The target is ribosomal RNA large subunit methyltransferase H from Citrifermentans bemidjiense. The site spans helices and neighbouring loops, where aromatic and aliphatic side chains lie among polar and charged ones.

Target sequence: MRLKLLWVGKTQESWVRTGIEEYAGRIRRYLPLEILEAREEKGAQAAAMRERECERLAKLIPKGGRLVLLDERGEAMTSPELASFLSKNRDQGTQDLVFAIGGAYGFTDQFRSQAFKSISLSRMTLTHQMVRVFLLEQIYRGFTIINCEPYHHE

Starting minibinder, 67 residues: SEEELIELFFPLLRMYMNFEKLSEKDQARFLEQVALLHKMSKGEMTAADKALYQKNRADIVKNFFPQ

Structure prediction before any mutation:
């Protein structure tokens, strides 16, 4: 199984970039990981920008890839639930498990209809930058649970 | 940098993971810091916002690394 993380726009915050690099490196000990950035839209109405951003995200999804959306209205998952989700996809032979983080304008209904699942990291509002690094940390934590490895606990 | 991981990312991550267990003061500080990061991402921080951000960053580190 290969992981792909897709998001819209460059990572602007230095601390977010540092955290992404740290946790991407940790995850790559378990399986292949690719991070892809779709170009951010500017200077149009929100609906048009949302549509164009989703079109770019869709082009980055491999054929047969299993799409998971990060959406504030998605299913909240505990760390053990995310670990179970990751291991089930690996054990079922999923080739590409794809996590997508939207831009400021969110996702179109058409793009949402392609999703295998929509999840939420927190009911609290996070910045799009924070979601990137926190998702990577949660995925890494999931693999530590799968492999019964020590990591800091709540 | 390593300083950013220690001083910013890990303290915020710990507060995020344990939010319901935080004191009301620490809950308010976390939410305030997230709001300031929102302003930062939009380029909308005033001088006062920047000062508050740095103060909160220092207070968060101090509370989680009291030595």
């Amino acid at each position: 199984m290969r992981l792909k993380l897709l998001w819209v726009g460059k990572t602007q915050e230095s601390w977010v970039r540092t955290g992404i690099e740290e946790y991407a490196g940790r995850i790559r000990r378990y399986l292949p990981l690719e991070i892809l950035e779709a170009r951010e839209e500017k200077g149009a109405q929100a609906a048009a920008m949302r549509e164009r951003e989703c079109e770019r995200l869709a082009k980055l999804i491999p054929k047969g890839g299993r799409l998971v959306l990060l959406d504030e209205r998605g299913e909240a998952m505990t760390s053990p639930e995310l670990a179970s989700f990751l291991s089930k996809n690996r054990d079922q032979g999923t080739q590409d498990l794809v996590f997508a983080i939207g831009g400021a304008y969110g996702f179109t209904d058409q793009f949402r209809s392609q999703a295998f699942k929509s999840i939420s990291l927190s009911r609290m509002t996070l910045t799009h930058q924070m979601v990137r690094v926190f998702l990577l940390e949660q995925i890494y934590r999931g693999f530590t649970i799968i492999n019964c490895e020590p990591y800091h606990h709540e | 940098s390593e300083e950013e991981l220690i001083e910013l990312f890990f303290p915020l991550l710990r507060m995020y993971m344990n939010f319901e267990k935080l004191s009301e003061k620490d809950q308010a500080r976390f939410l305030e810091q997230v709001a300031l990061l929102h302003k930062m991402s939009k380029g909308e921080m005033t001088a006062a916002d920047k000062a508050l951000y740095q103060k909160n960053r220092a207070d968060i580190v101090k509370n989680f690394f009291p030595q």

All structures and outcomes here are computed predictions, untested by experiment. Each round mutates the parent, the best design up to that point.

## Round 1

In binder helix 1, Glu2 changes to Arg and Phe10 to Ala. Glu2 has no steady target contact, while Phe10 rests on target Tyr23. By prediction, the variant probably underperforms the parent, which is kept. Losing the aromatic contact may matter, but the variant's placement is uncertain.

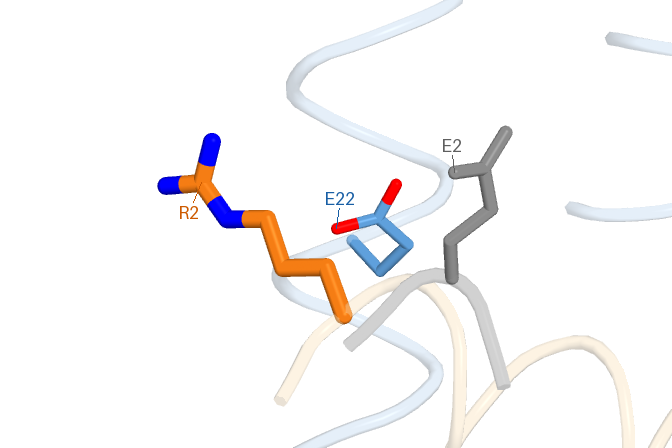
Glu2 to Arg near target Glu22, with the old binder overlaid on the new pose, the old side chain gray, the new one orange and target residues blue. Dashes in these pictures mark polar contacts in a single prediction; the text counts only contacts that most of the models share.

## Round 2

Ser1 changes to Gln, Phe9 to Val and Leu12 to Asp. Terminal Ser1 has no stable partner; in helix 1, Phe9 contacts target Trp15, Tyr23, Val133, Phe134 and Glu137, and Leu12 grazes Phe134. These mutations make for a worse predicted binder and are dropped. No reliable pose emerges, but a smaller side chain and an added charge plausibly suit this largely nonpolar patch poorly.

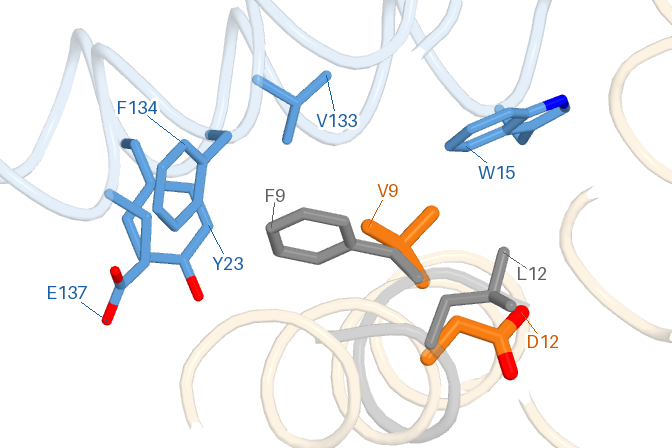
Phe9 to Val and Leu12 to Asp, with target Trp15, Tyr23 and Phe134.

## Round 3

Glu4 changes to Tyr in helix 1 and Leu37 to Thr in helix 2. Glu4 brushes target Thr18, and Leu37 lies against target Trp15. The pair is expected to weaken the complex, so the parent stays. The new geometry is unresolved, though the shorter, polar threonine may cover the tryptophan less well.

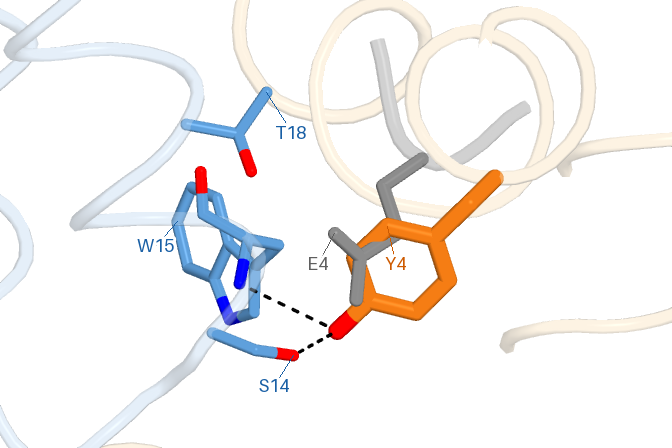
Glu4 to Tyr, with target Ser14, Trp15 and Thr18.

## Round 4

Leu13 changes to Asn, Phe19 to Trp and Ser41 to His. In helix 1, Leu13 meets target Phe134 and Glu137, and Phe19 meets target Met124; Ser41 in helix 2 skims target Glu13. Estimated affinity is close to that of the parent, which is retained. Without a dependable pose, contacts cannot explain the tie.

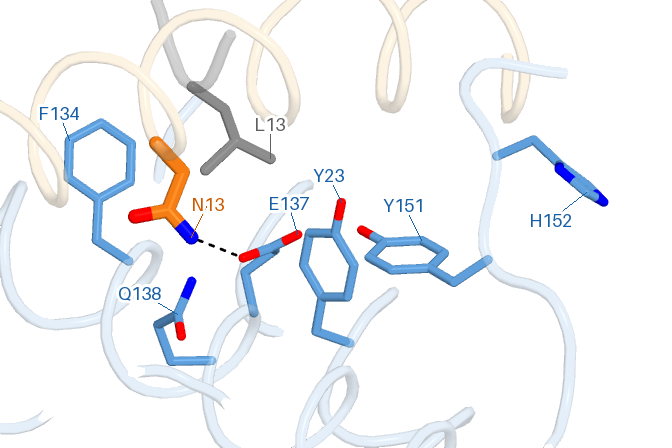
Leu13 to Asn, with target Phe134, Glu137 and Gln138.

## Round 5

Helix 2 receives Arg29 to Ile, Val34 to Ile and Met40 to Ala. Only Val34 has a steady partner, target Met130. The variant matches the parent in the prediction and is set aside. Its binding mode remains undefined, though the one contacting residue changes only conservatively.

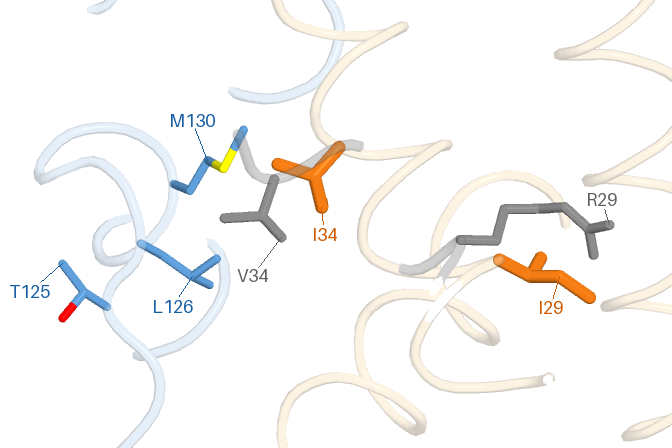
Val34 to Ile and Arg29 to Ile, with target Thr125, Leu126 and Met130.

## Round 6

Leu5 changes to His, Phe10 to Ile and Met40 to Asn. In helix 1, Leu5 touches target Thr18 and Glu22, and Phe10 touches target Tyr23; Met40 has no lasting contact. Predicted binding is essentially unchanged, and the parent stays. The complex is too uncertain to show why.

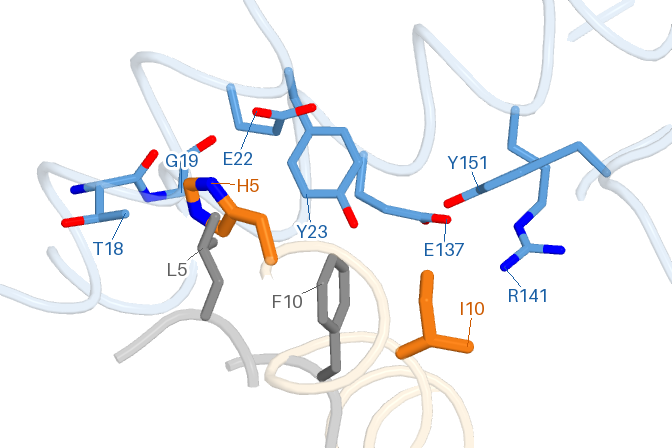
Leu5 to His and Phe10 to Ile, with target Thr18, Glu22 and Tyr23.

## Round 7

Leu5 changes to Ser and Leu13 to Arg. The first leucine lies on target Thr18 and Glu22, the second on target Phe134 and Glu137. The mutations are expected to leave the complex about as stable and are not kept. The new contacts are unknown, but the tie suggests that these leucines contribute little in this parent.

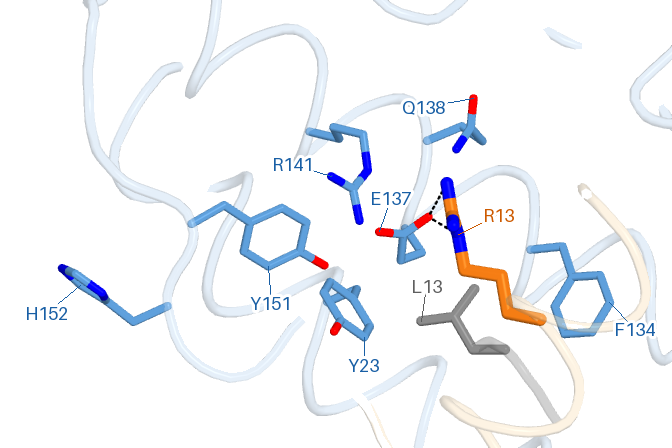
Leu13 to Arg, with target Phe134, Glu137 and Gln138.

## Round 8

Phe19 changes to Lys and, in helix 2, Leu37 to Met and His38 to Leu. The original residues contact target Met124, Trp15 and Thr127, respectively. Affinity is estimated to be lower than that of the parent, which stands. Poorer nonpolar packing is a possible cause, but no trustworthy pose confirms it.

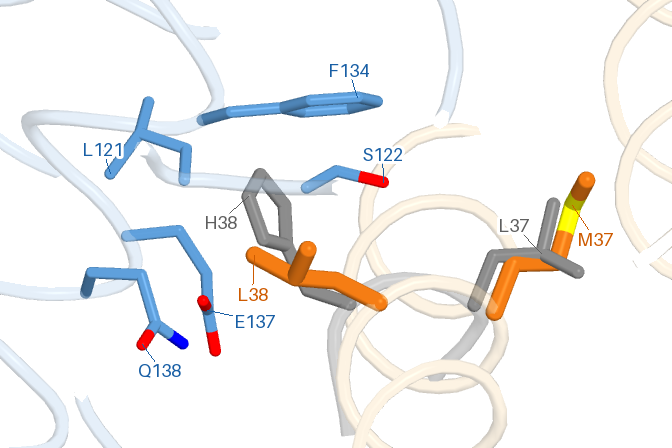
His38 to Leu and Leu37 to Met, with the old binder overlaid on the new pose and target Leu121, Phe134 and Gln138 shown.

## Round 9

Phe10 changes to Ala and Leu13 to Thr. Phe10 sits against target Tyr23, and Leu13 against target Phe134 and Glu137. The variant is predicted to outperform the parent by a wide margin and replaces it.

The binder shifts on the site. Ala10 meets target Tyr151, while Thr13 keeps the leucine's partners and adds target Gln138. Binder Glu2, Leu5 and Phe9 gain target Thr18, Trp15 and Gly19, respectively, and Phe9 leaves target Phe134. Smaller side chains a turn apart may let helix 1 settle better, with threonine suiting partly polar surroundings. Neither mutation is tested alone, and Ala10 also appears in the probably worse variant of round 1, so the gain belongs to the pair.

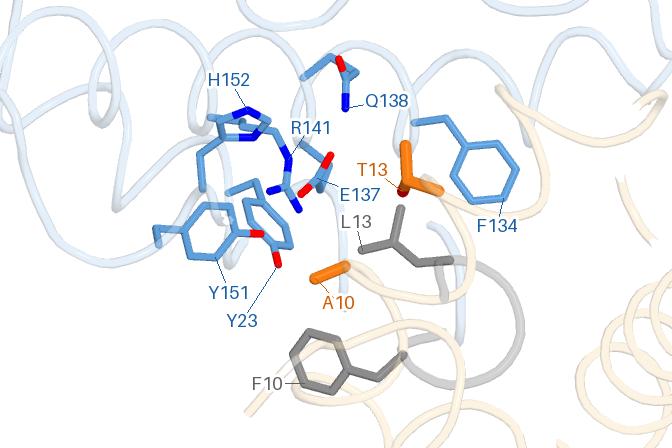
Leu13 to Thr and Phe10 to Ala, with target Tyr23, Phe134, Glu137, Gln138 and Tyr151.

## Round 10

Arg14 changes to Thr and Met17 to Val in helix 1, and Leu31 to Glu in helix 2. Arg14 forms a salt bridge with target Glu154, Met17 touches target Leu121 and Gln138, and Leu31 touches target Met124. The set makes for a comparable predicted binder and is not adopted. Thr14 hydrogen bonds to target Arg141, perhaps offsetting the lost bridge, while Val17 and Glu31 keep their predecessors' partners.

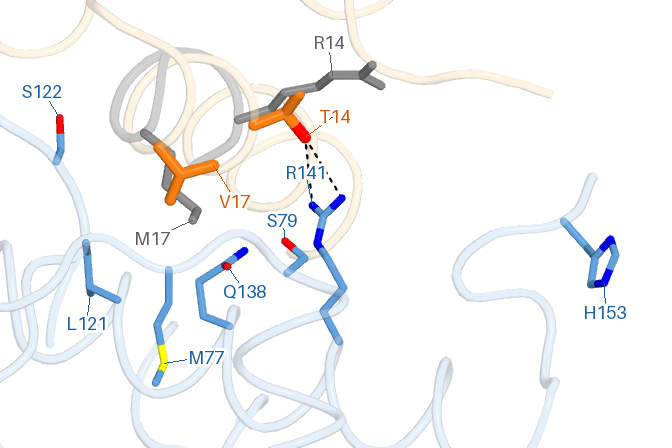
Met17 to Val and Arg14 to Thr, with target Leu121, Gln138 and Arg141.

## Round 11

Helix 1 receives Arg14 to Asn, Tyr16 to Leu and Phe19 to Arg. Arg14 pairs with target Glu154, and Phe19 rests on target Met124. Tyr16 nestles among target Leu121, Ser122, Met124, Leu126 and Phe134, with a backbone hydrogen bond to Ser122. The mutations are expected to weaken the complex greatly and are discarded.

Leu16 loses target Leu121 and Met124, and Arg19 leaves Met124 and brings its positive charge near target Arg123. Asn14 hydrogen bonds to target Arg141, as the tolerated Thr14 does, so lost packing and charge repulsion are the likelier causes.

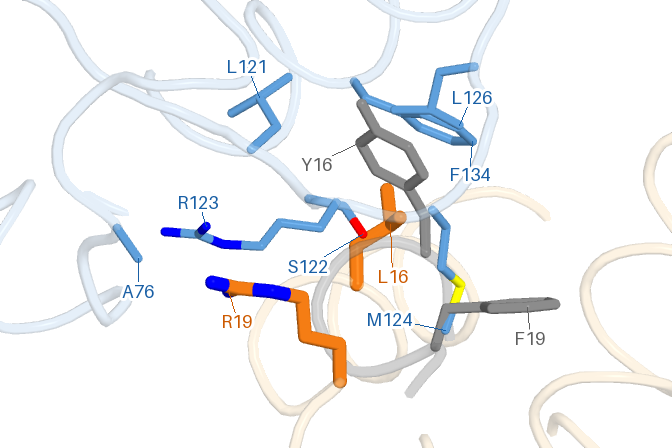
Tyr16 to Leu and Phe19 to Arg, with target Leu121, Ser122, Arg123 and Met124.

## Round 12

In helix 1, Glu2 changes to Arg, Glu3 to Lys and Phe9 to Leu. Glu2 touches target Thr18, Glu3 has no regular partner, and Phe9 contacts target Trp15, Gly19, Tyr23 and Val133. The variant slightly outperforms the parent in the prediction and is carried forward.

Arg2 adds a salt bridge to target Glu22, while Lys3 stays free. Leu9 retains target Trp15 and Tyr23, and binder Leu12 gains target Phe134. The charge pairing may help in this pose, although Arg2 brings no evident benefit in round 1.

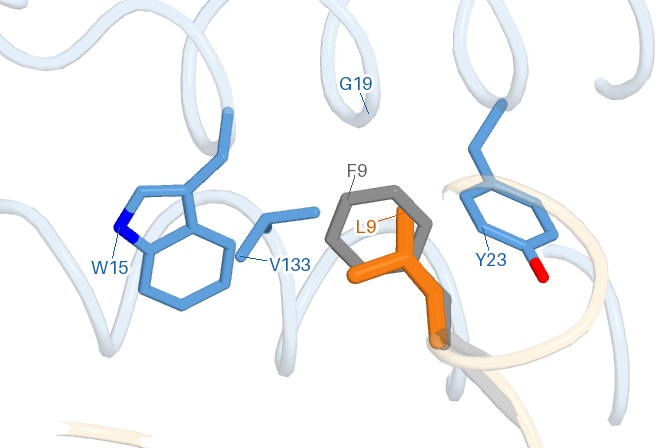
Phe9 to Leu, with target Trp15, Gly19, Tyr23 and Val133.

## Round 13

His38 changes to Glu and, in the binder's terminal loop, Phe65 to Gly and Pro66 to Val. His38 hydrogen bonds to target Glu13, Phe65 has no persistent contact, and Pro66 grazes target Arg141 and His153. The set is expected to leave the complex about as strong, and the parent remains. Glu38 touches target Met130 but sits near the like charge of Glu13, while Val66 meets target Tyr151 and His153. Added packing may balance the repulsion.

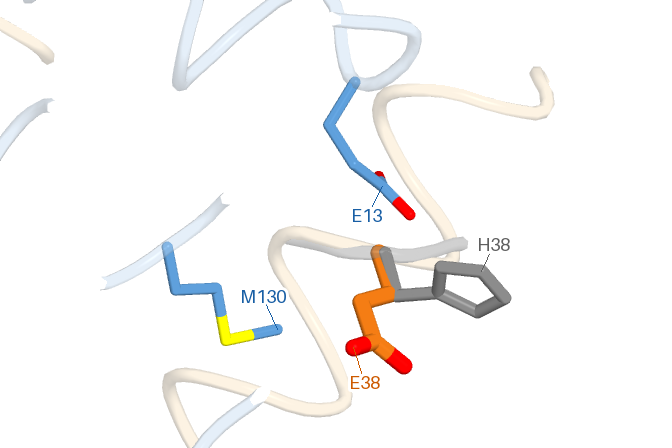
His38 to Glu, with target Glu13 and Met130.

## Round 14

Val34 changes to Leu, His38 to Arg and Asp59 to Tyr. Val34 contacts target Met130, His38 hydrogen bonds to target Glu13, and Asp59 in helix 3 has no steady partner. Estimated affinity is slightly higher, and the variant becomes the parent.

Leu34 reaches target Trp15 and Leu126, Arg38 forms a salt bridge with target Glu13, and Tyr59 stays unengaged. Binder Met17 also gains target Thr78. Leucine's longer reach or the charge pair could account for the small gain.

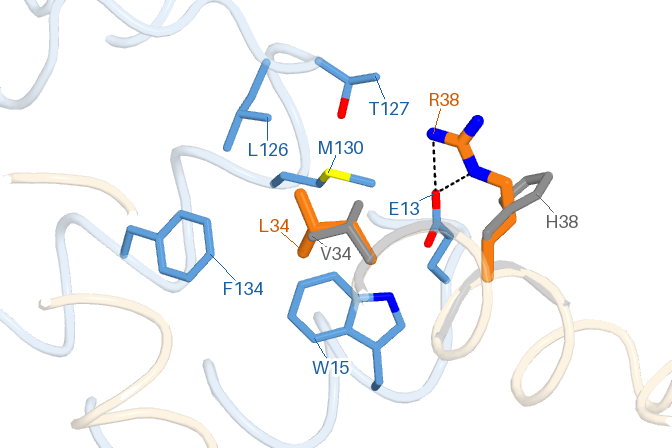
His38 to Arg and Val34 to Leu, with target Glu13, Trp15, Leu126 and Met130.

## Round 15

Arg2 changes to Asn and Tyr16 to Gln. Arg2 touches target Thr18 and pairs with target Glu22; Tyr16 lies against target Leu121, Ser122, Met124, Leu126 and Phe134. The result is a far worse predicted binder, so the parent is kept.

Asn2 loses the salt bridge. Gln16 hydrogen bonds to target Gln138 and the Leu121 backbone but gives up packing against Leu121 and Met124. Taken with round 11, this suggests that neither aliphatic bulk nor hydrogen bonds replace the aromatic ring, though other mutations accompany both tests.

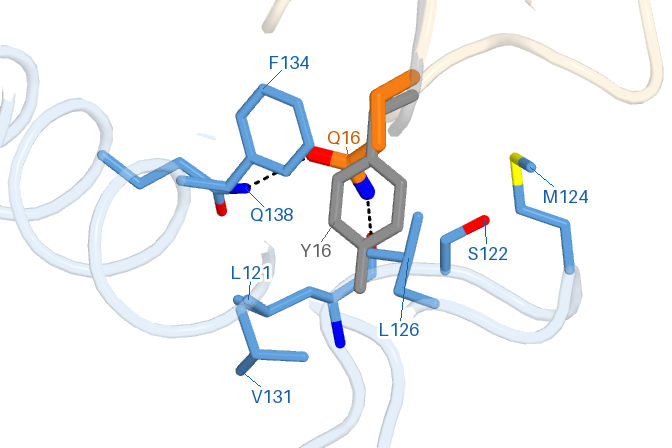
Tyr16 to Gln, with target Leu121, Ser122, Met124, Phe134 and Gln138.

## Round 16

Met17 changes to Val and Arg38 to Glu. Met17 contacts target Thr78, Leu121 and Gln138, and Arg38 pairs with target Glu13. Affinity is estimated to be close to that of the parent, which stays. Val17 loses target Thr78, Glu38 faces a like charge, and binder Ser41 loses its hydrogen bond to the target Ser14 backbone. These losses do not explain the tie, which hints that the salt bridge contributes little.

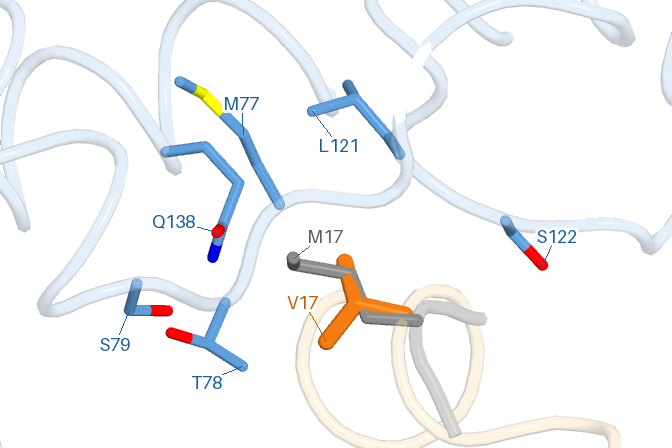
Met17 to Val, with target Thr78, Leu121 and Gln138.

## Final design and target preferences

The round 14 variant ranks best overall, with a confidently modelled interface and far better predicted binding than the start. It carries Glu2 to Arg, Glu3 to Lys, Phe9 to Leu, Phe10 to Ala, Leu13 to Thr, Val34 to Leu, His38 to Arg and Asp59 to Tyr.

Final sequence: SRKELIELLAPLTRMYMNFEKLSEKDQARFLEQLALLRKMSKGEMTAADKALYQKNRAYIVKNFFPQ

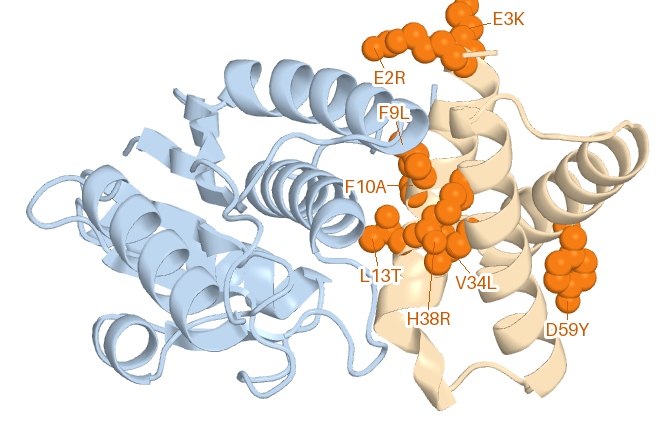
The final complex, with the target pale blue, the binder pale orange and side chains that differ from the start as orange spheres.

The predictions favor an interface carried by binder helices 1 and 2. In helix 1, they prefer small side chains together at positions 10 and 13, alanine facing target Tyr151 and threonine facing target Phe134, Glu137 and Gln138. Aromatic Tyr16 and Phe19 cover the target loop around Met124, and leucines at binder positions 5, 9, 34 and 37 surround target Trp15. Arginines at positions 2 and 38 complement target Glu22 and Glu13, but accompany only slight gains. Position 38 also tolerates glutamate, and position 17 valine.

The predictions weigh most against replacing the ring of binder Tyr16. They also disfavor variants with a positive charge at position 19, near target Arg123, with Leu37 replaced, or with Val9 and Asp12 together, although none of these mutations is tested alone.